Biochemist: The target is a tetratricopeptide repeat-containing protein from Imperialibacter: MRNSVKRTLVAGVMSLSLIGMTNLVWAAGPKEKNESRAVQKAREMVEESAYHDWKTLAKAAERCIVIDKNLKEAYDWLSMSIDLNEAVYNLTVLGDYYLKNDLPVKAMNTYLKALGKGRSEIEDFDGRELESKVWVVRNIIYP

The starting design is a 73-residue minibinder: GELERRVKAKAARAVAFLRENPSDDGFLQTFFRKLRRFLDGEPPKLDPEAQGLFIELVIRRYAADLAAEARRQ

Backbone model:
Amino acid sequence: MRNSVKRTLVAGVMSLSLIGMTNLVWAAGPKEKNESRAVQKAREMVEESAYHDWKTLAKAAERCIVIDKNLKEAYDWLSMSIDLNEAVYNLTVLGDYYLKNDLPVKAMNTYLKALGKGRSEIEDFDGRELESKVWVVRNIIYP
Amino acid sequence: GELERRVKAKAARAVAFLRENPSDDGFLQTFFRKLRRFLDGEPPKLDPEAQGLFIELVIRRYAADLAAEARRQ
Repeated sequence: MRNSVKRTLVAGVMSLSLIGMTNLVWAAGPKEKNESRAVQKAREMVEESAYHDWKTLAKAAERCIVIDKNLKEAYDWLSMSIDLNEAVYNLTVLGDYYLKNDLPVKAMNTYLKALGKGRSEIEDFDGRELESKVWVVRNIIYP
Repeated sequence: GELERRVKAKAARAVAFLRENPSDDGFLQTFFRKLRRFLDGEPPKLDPEAQGLFIELVIRRYAADLAAEARRQ
């Protein structure tokens, strides 16, 4: 079985999974045939990563989240990343995901969890970025 | 002044208490009731540990306003 055939089958299965997952909500858009280059590169990063590479999973998810594309697949990668190693970085990305999905209270919970983890586990932790994100979300909840 | 310092010290003790007792709903409800005008509404429904951190951030950010409010008594 060649790598190119295997990757094509994986992409096909993931597209079908996305269709199945979005069947209840999506209905309106064309499938991934018009995917951005950034989404394609993120998927390649995941496919080429080692099984336990939680950092690459989170980075691939973040690339999709920043451009507000492919969020269902990004969440799967992010969930796997956190299951492998719950860290300040992937929790922060999870907060960003919730914010992109208009779930600001979940985003605030997640950013504060990341902040607490950084303060308790990392010597001289710089929480300023997370604090800024908390205040952005606070202003969304309380305009 | 002296009143402002006392209000900041009280706020710091409240934060320390919440960090050691994150699930104390009675204290949290009383504390949020007193801070309501600075939060502009009901507090978000956060997990207990997240709630304590959020309260700490609020107190640190609005310490001067809290002190000024205490002086208007």

Where do they meet?

Structural biologist: The binder's third helix and the loop before it lie against a mostly helical surface. There the target offers hydrophobic side chains, including M108, L112, V134, W135 and Y142, among the polar N109 and the charged R119, E131 and R138. All the structures and binding effects here come from computation rather than measurement.

Biochemist: What does R60E do to the starting design?

Structural biologist: Binder R60, on helix 3, has no lasting contact with the target. With glutamate there, predicted affinity is higher, and this variant becomes the incumbent, the design to beat. E60 forms a salt bridge with target R119, and binder F54 gains contact with target W135. Replacing a positive charge with a negative one near an arginine probably explains the gain.

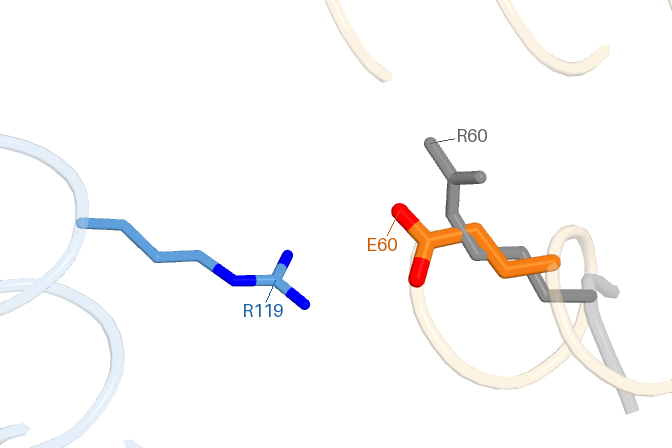
R60E beside target R119, with the old side chain in gray, the new one in orange and the target in blue. In every panel, a dashed line is a polar contact in that particular model; the text counts only contacts that most of the models share.

Biochemist: What about L46Y, in the loop?

Structural biologist: L46 rests against target M108 and N109. Predicted affinity is lower with tyrosine. The variant cannot be placed reliably on the target, so it is only an inference that the larger, hydroxyl-bearing ring fits leucine's space poorly.

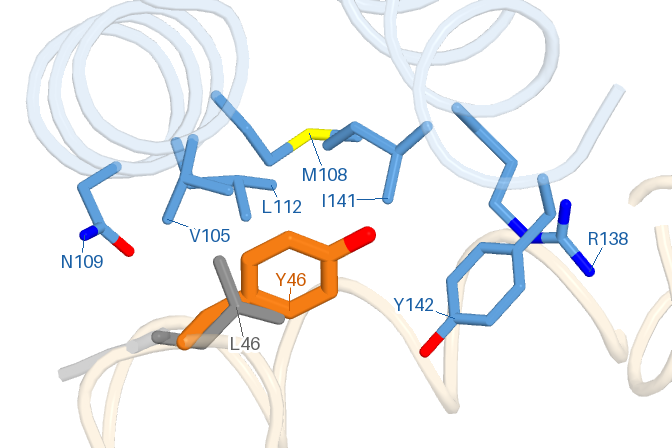
L46Y with target V105, M108, N109, L112, R138, I141 and Y142.

Biochemist: And L57V?

Structural biologist: In the incumbent, L57 reaches from helix 3 to target L115 and E131. Valine gives lower predicted affinity. No dependable pose emerges, but valine is shorter and less favorable in a helix, and either could matter here.

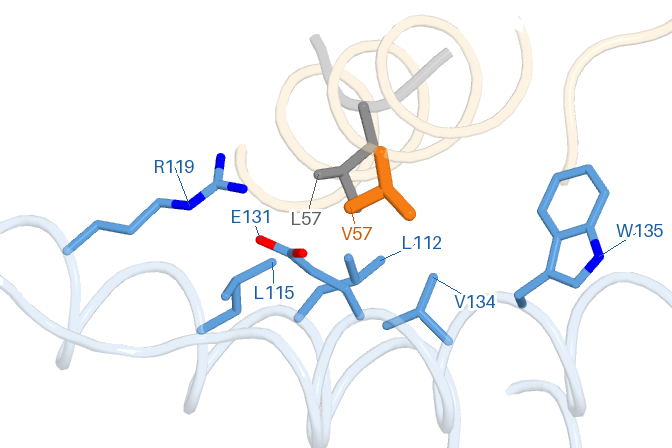
L57V with target L112, L115, R119, E131, V134 and W135.

Biochemist: How does F54L fare?

Structural biologist: F54, on helix 3, sits among target M108, L112, V134, W135 and R138. The mutation lowers predicted affinity and leaves the binding geometry uncertain. Leucine is still hydrophobic, but probably cannot cover this broad patch as an aromatic ring does.

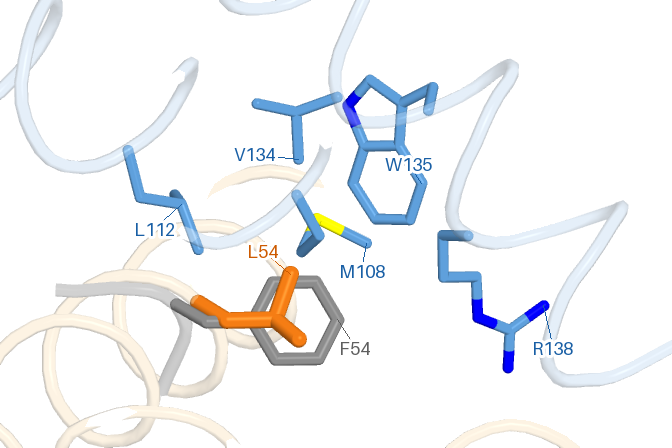
F54L with target M108, L112, V134, W135 and R138.

Biochemist: What happens with L46F?

Structural biologist: This replaces the loop leucine that touches target M108 and N109, and predicted affinity is much lower. There is no trustworthy pose to inspect. Since phenylalanine lacks tyrosine's hydroxyl, the bulk or shape of the ring seems the likelier problem for both.

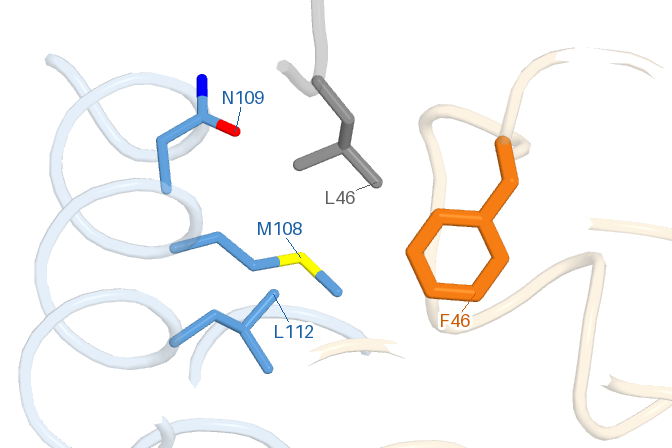
L46F laid onto the earlier design's pose, with target M108, N109 and L112.

Biochemist: And the pair E42Q+L46I?

Structural biologist: Both are in the loop, where E42 only grazes target Y142 and L46 meets target M108 and N109. Together they give lower predicted affinity. Q42 still grazes Y142, while I46 keeps M108 but loses N109, and binder F54 loses target W135. Isoleucine's branching close to the backbone may spoil the fit, though the two mutations' effects cannot be separated.

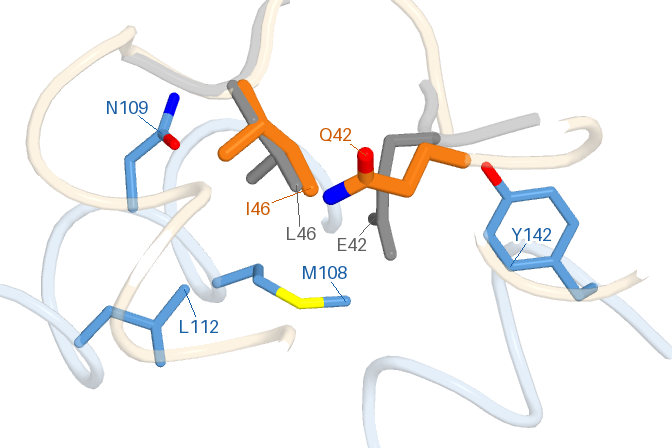
E42Q+L46I with target M108, N109, L112 and Y142.

Biochemist: What does F54W do?

Structural biologist: It enlarges the ring lying among target M108, L112, V134, W135 and R138. Predicted affinity is about the same, so the incumbent keeps F54. Tryptophan retains all those partners except L112, and binder L53 loses target L115. Set beside F54L, this suggests that an aromatic side chain suits the position, with no reward for extra size.

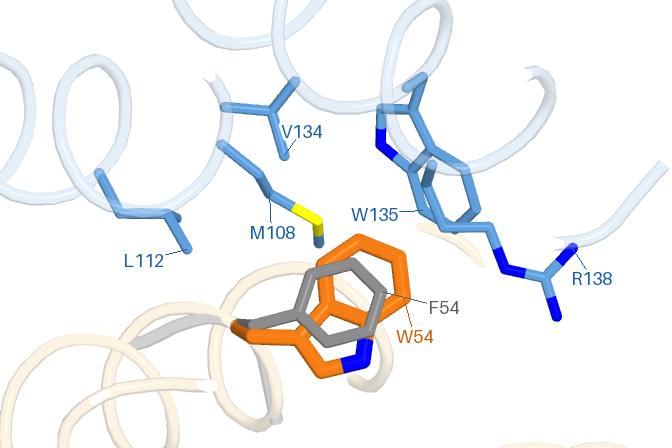
F54W with target M108, L112, V134, W135 and R138.

Biochemist: How about K45M?

Structural biologist: Loop residue K45 has a backbone hydrogen bond with target N109. Methionine leaves predicted affinity essentially unchanged and is not kept. M45 just brushes target V105 and N109, so neither the lysine's charge nor that hydrogen bond appears decisive in this design.

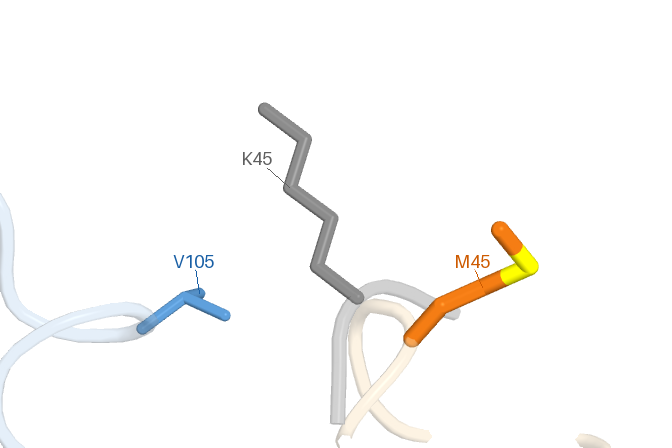
K45M with target V105.

Biochemist: And L46N?

Structural biologist: The leucine against target M108 and N109 becomes a polar residue of similar size. Predicted affinity comes out lower, with no reliable placement of the binder. An amide is probably a poor partner for methionine, which suggests that hydrophobicity matters here as well as shape.

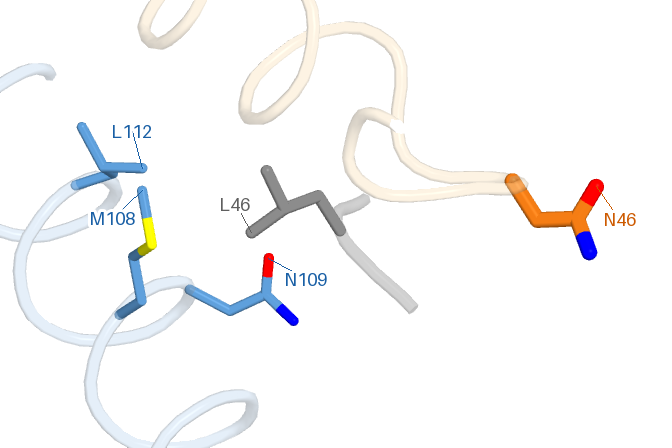
L46N laid onto the earlier design's pose, with target M108, N109 and L112.

Biochemist: What comes of L53V?

Structural biologist: L53, on helix 3, lies against target L112 and L115. Predicted affinity is higher with valine, which joins R60E in the incumbent. V53 keeps both contacts and adds target G116. Glycine has no side chain, so a compact residue may be able to nestle close to the target helix there, at least in this pose.

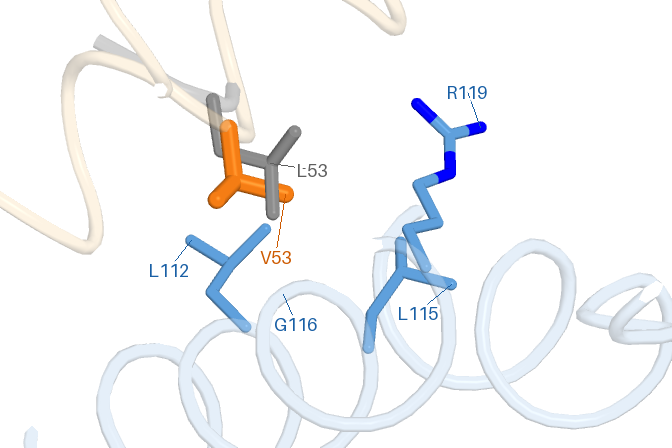
L53V with target L112, L115, G116 and R119.

Biochemist: What about Q51F?

Structural biologist: Q51 is on helix 3 and makes no persistent target contact. The variant has much higher predicted affinity and becomes the incumbent. F51 makes no persistent contact either, but the binder shifts its position. On helix 2, binder F27 now meets target R138 and K34 meets target Y142, while loop residue D47 settles against target N109. In exchange, binder L46, F54 and L57 lose target L112, W135 and L115, respectively.

The ring may act indirectly, favoring an arrangement that brings helix 2 into the interface. Its own contacts do not explain the gain.

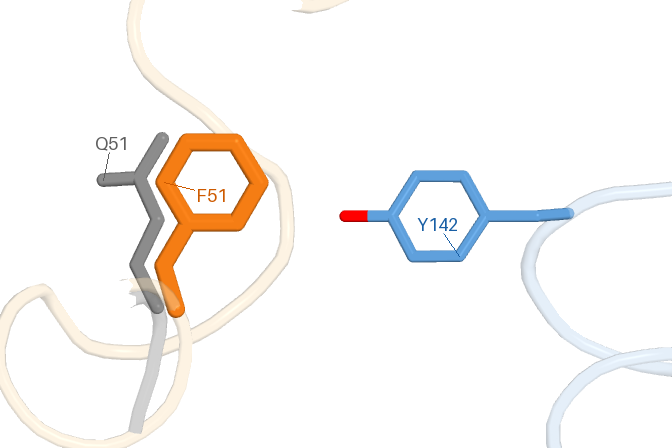
Q51F with target Y142.

Biochemist: How does A50E+R61L compare?

Structural biologist: Both are on helix 3, with A50 against target N109 and L112, and R61 against target W135. Predicted affinity is far lower, and the complex has no well-defined pose. Glutamate may force bulk and charge into a tight spot, or leucine may fail to replace arginine's contact with the tryptophan ring. Either mutation, or both, could be responsible.

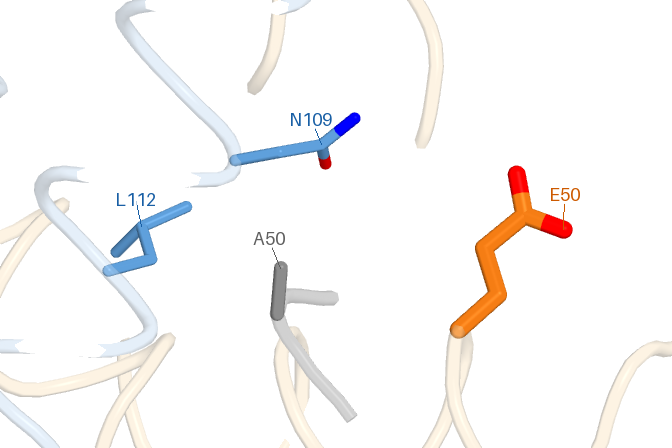
A50E laid onto the earlier design's pose, with target N109 and L112.

Biochemist: And L46S?

Structural biologist: In the present incumbent, L46 leans on target M108. Serine makes predicted affinity much lower. It scarcely reaches target N109, and the binder moves: K34 loses target Y142, and D47 loses both its packing and its backbone hydrogen bond with N109. The leucine plausibly anchors the loop, holding its neighbors in place in a way a small polar residue cannot.

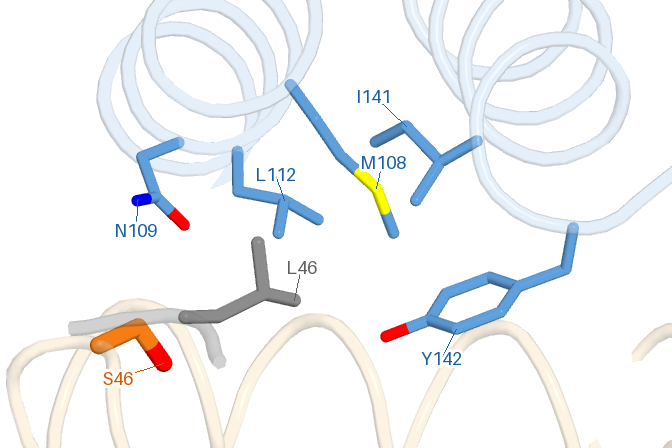
L46S with target M108, N109, L112, I141 and Y142.

Biochemist: What happens with R37Q+V53L?

Structural biologist: R37, on helix 2, has no regular partner on the target, while V53 touches target L112, L115 and G116. Predicted affinity is higher, and both mutations pass into the incumbent. Q37 has no regular partner either, and the restored L53 keeps L112 and L115 but gives up G116. Binder F54 also loses target M108, L57 loses target W135, and E56 loses its salt bridge with target R119.

These contacts do not account for the improvement. Valine was favored at 53 earlier, so perhaps the shifted pose changes that preference, or perhaps Q37 supplies the gain.

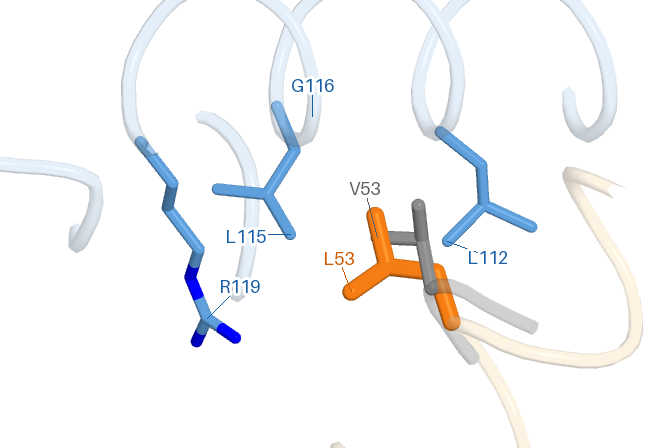
V53L with target L112, L115, G116 and R119.

Biochemist: What does F51M+E60V do?

Structural biologist: F51 now lightly touches target Y142, and E60 pairs with target R119. This variant's predicted affinity is much lower. Neither new residue holds a target contact, and the pose changes, with binder F27 losing target W135, R138 and Y142. Binder E42 gains a backbone hydrogen bond with Y142, L46 regains target N109 and E56 pairs with R119 again, but these evidently do not compensate. Losing the ring and losing the charge may both contribute.

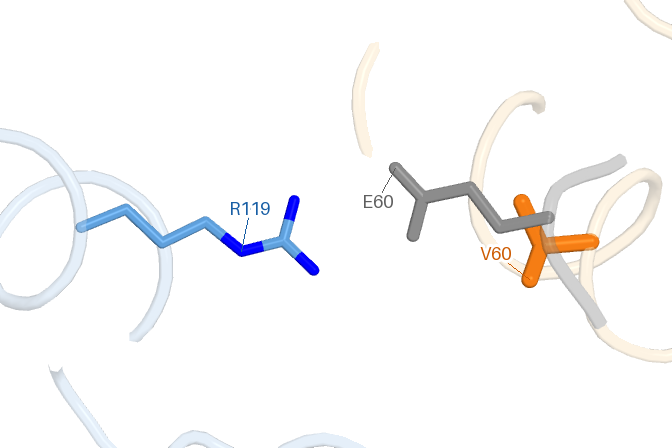
E60V with target R119.

Biochemist: And E49D+E60R?

Structural biologist: On helix 3, E49 has no stable target contact, while E60 has its salt bridge with target R119. Predicted affinity is lower, so the incumbent stands. Neither D49 nor R60 engages the target. Binder T30 gains target Y142 and F54 regains target M108, while F27 loses target W135. The broken salt bridge is a likely cause, consistent with R60E alone, although aspartate's weaker preference for helices could also count.

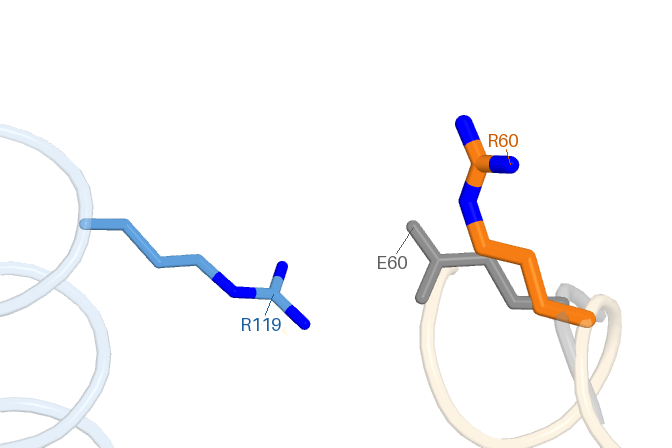
E60R with target R119.

Biochemist: Which design comes out best overall?

Structural biologist: The one carrying R37Q+Q51F+R60E, with position 53 back at leucine. Its predicted affinity is much higher than the starting design's, and its interface is modelled with confidence.

Its sequence is: GELERRVKAKAARAVAFLRENPSDDGFLQTFFRKLRQFLDGEPPKLDPEAFGLFIELVIERYAADLAAEARRQ

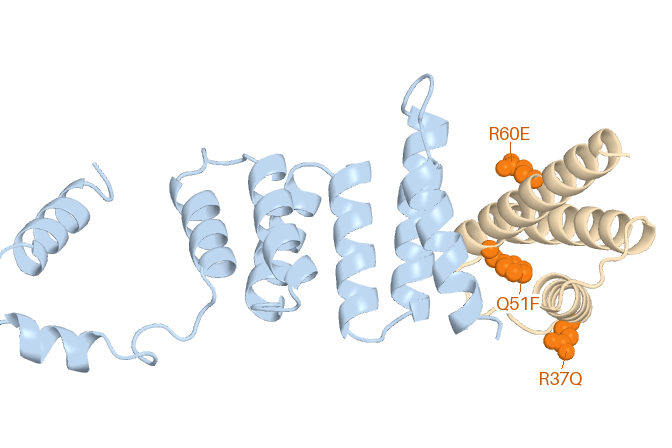
The whole final complex, with the target in pale blue, the binder in pale orange and the side chains that differ from the start as orange spheres.

Biochemist: So what does this target want from a binder?

Structural biologist: The predictions favor a largely hydrophobic face on helix 3. Binder A50 and L53 cover the target's N109, L112 and L115, an aromatic residue at 54 sits by target V134 and R138, L57 reaches target E131 and V134, and V58 and R61 lie against target W135. They also favor glutamate at 60 opposite target R119, and leucine at 46 against target M108, next to the backbone hydrogen bond between binder D47 and target N109. Phenylalanine at 51 is strongly favored, apparently because it helps bring binder F27 and K34 onto the target. Position 53 accepts leucine or valine, and the separate value of Q37 is unknown.

They argue against aromatic or polar residues at 46, leucine at 54 and valine at 57. On the weaker evidence of paired mutations, they also disfavor isoleucine at 46, methionine at 51, removing the negative charge at 60, and A50E+R61L.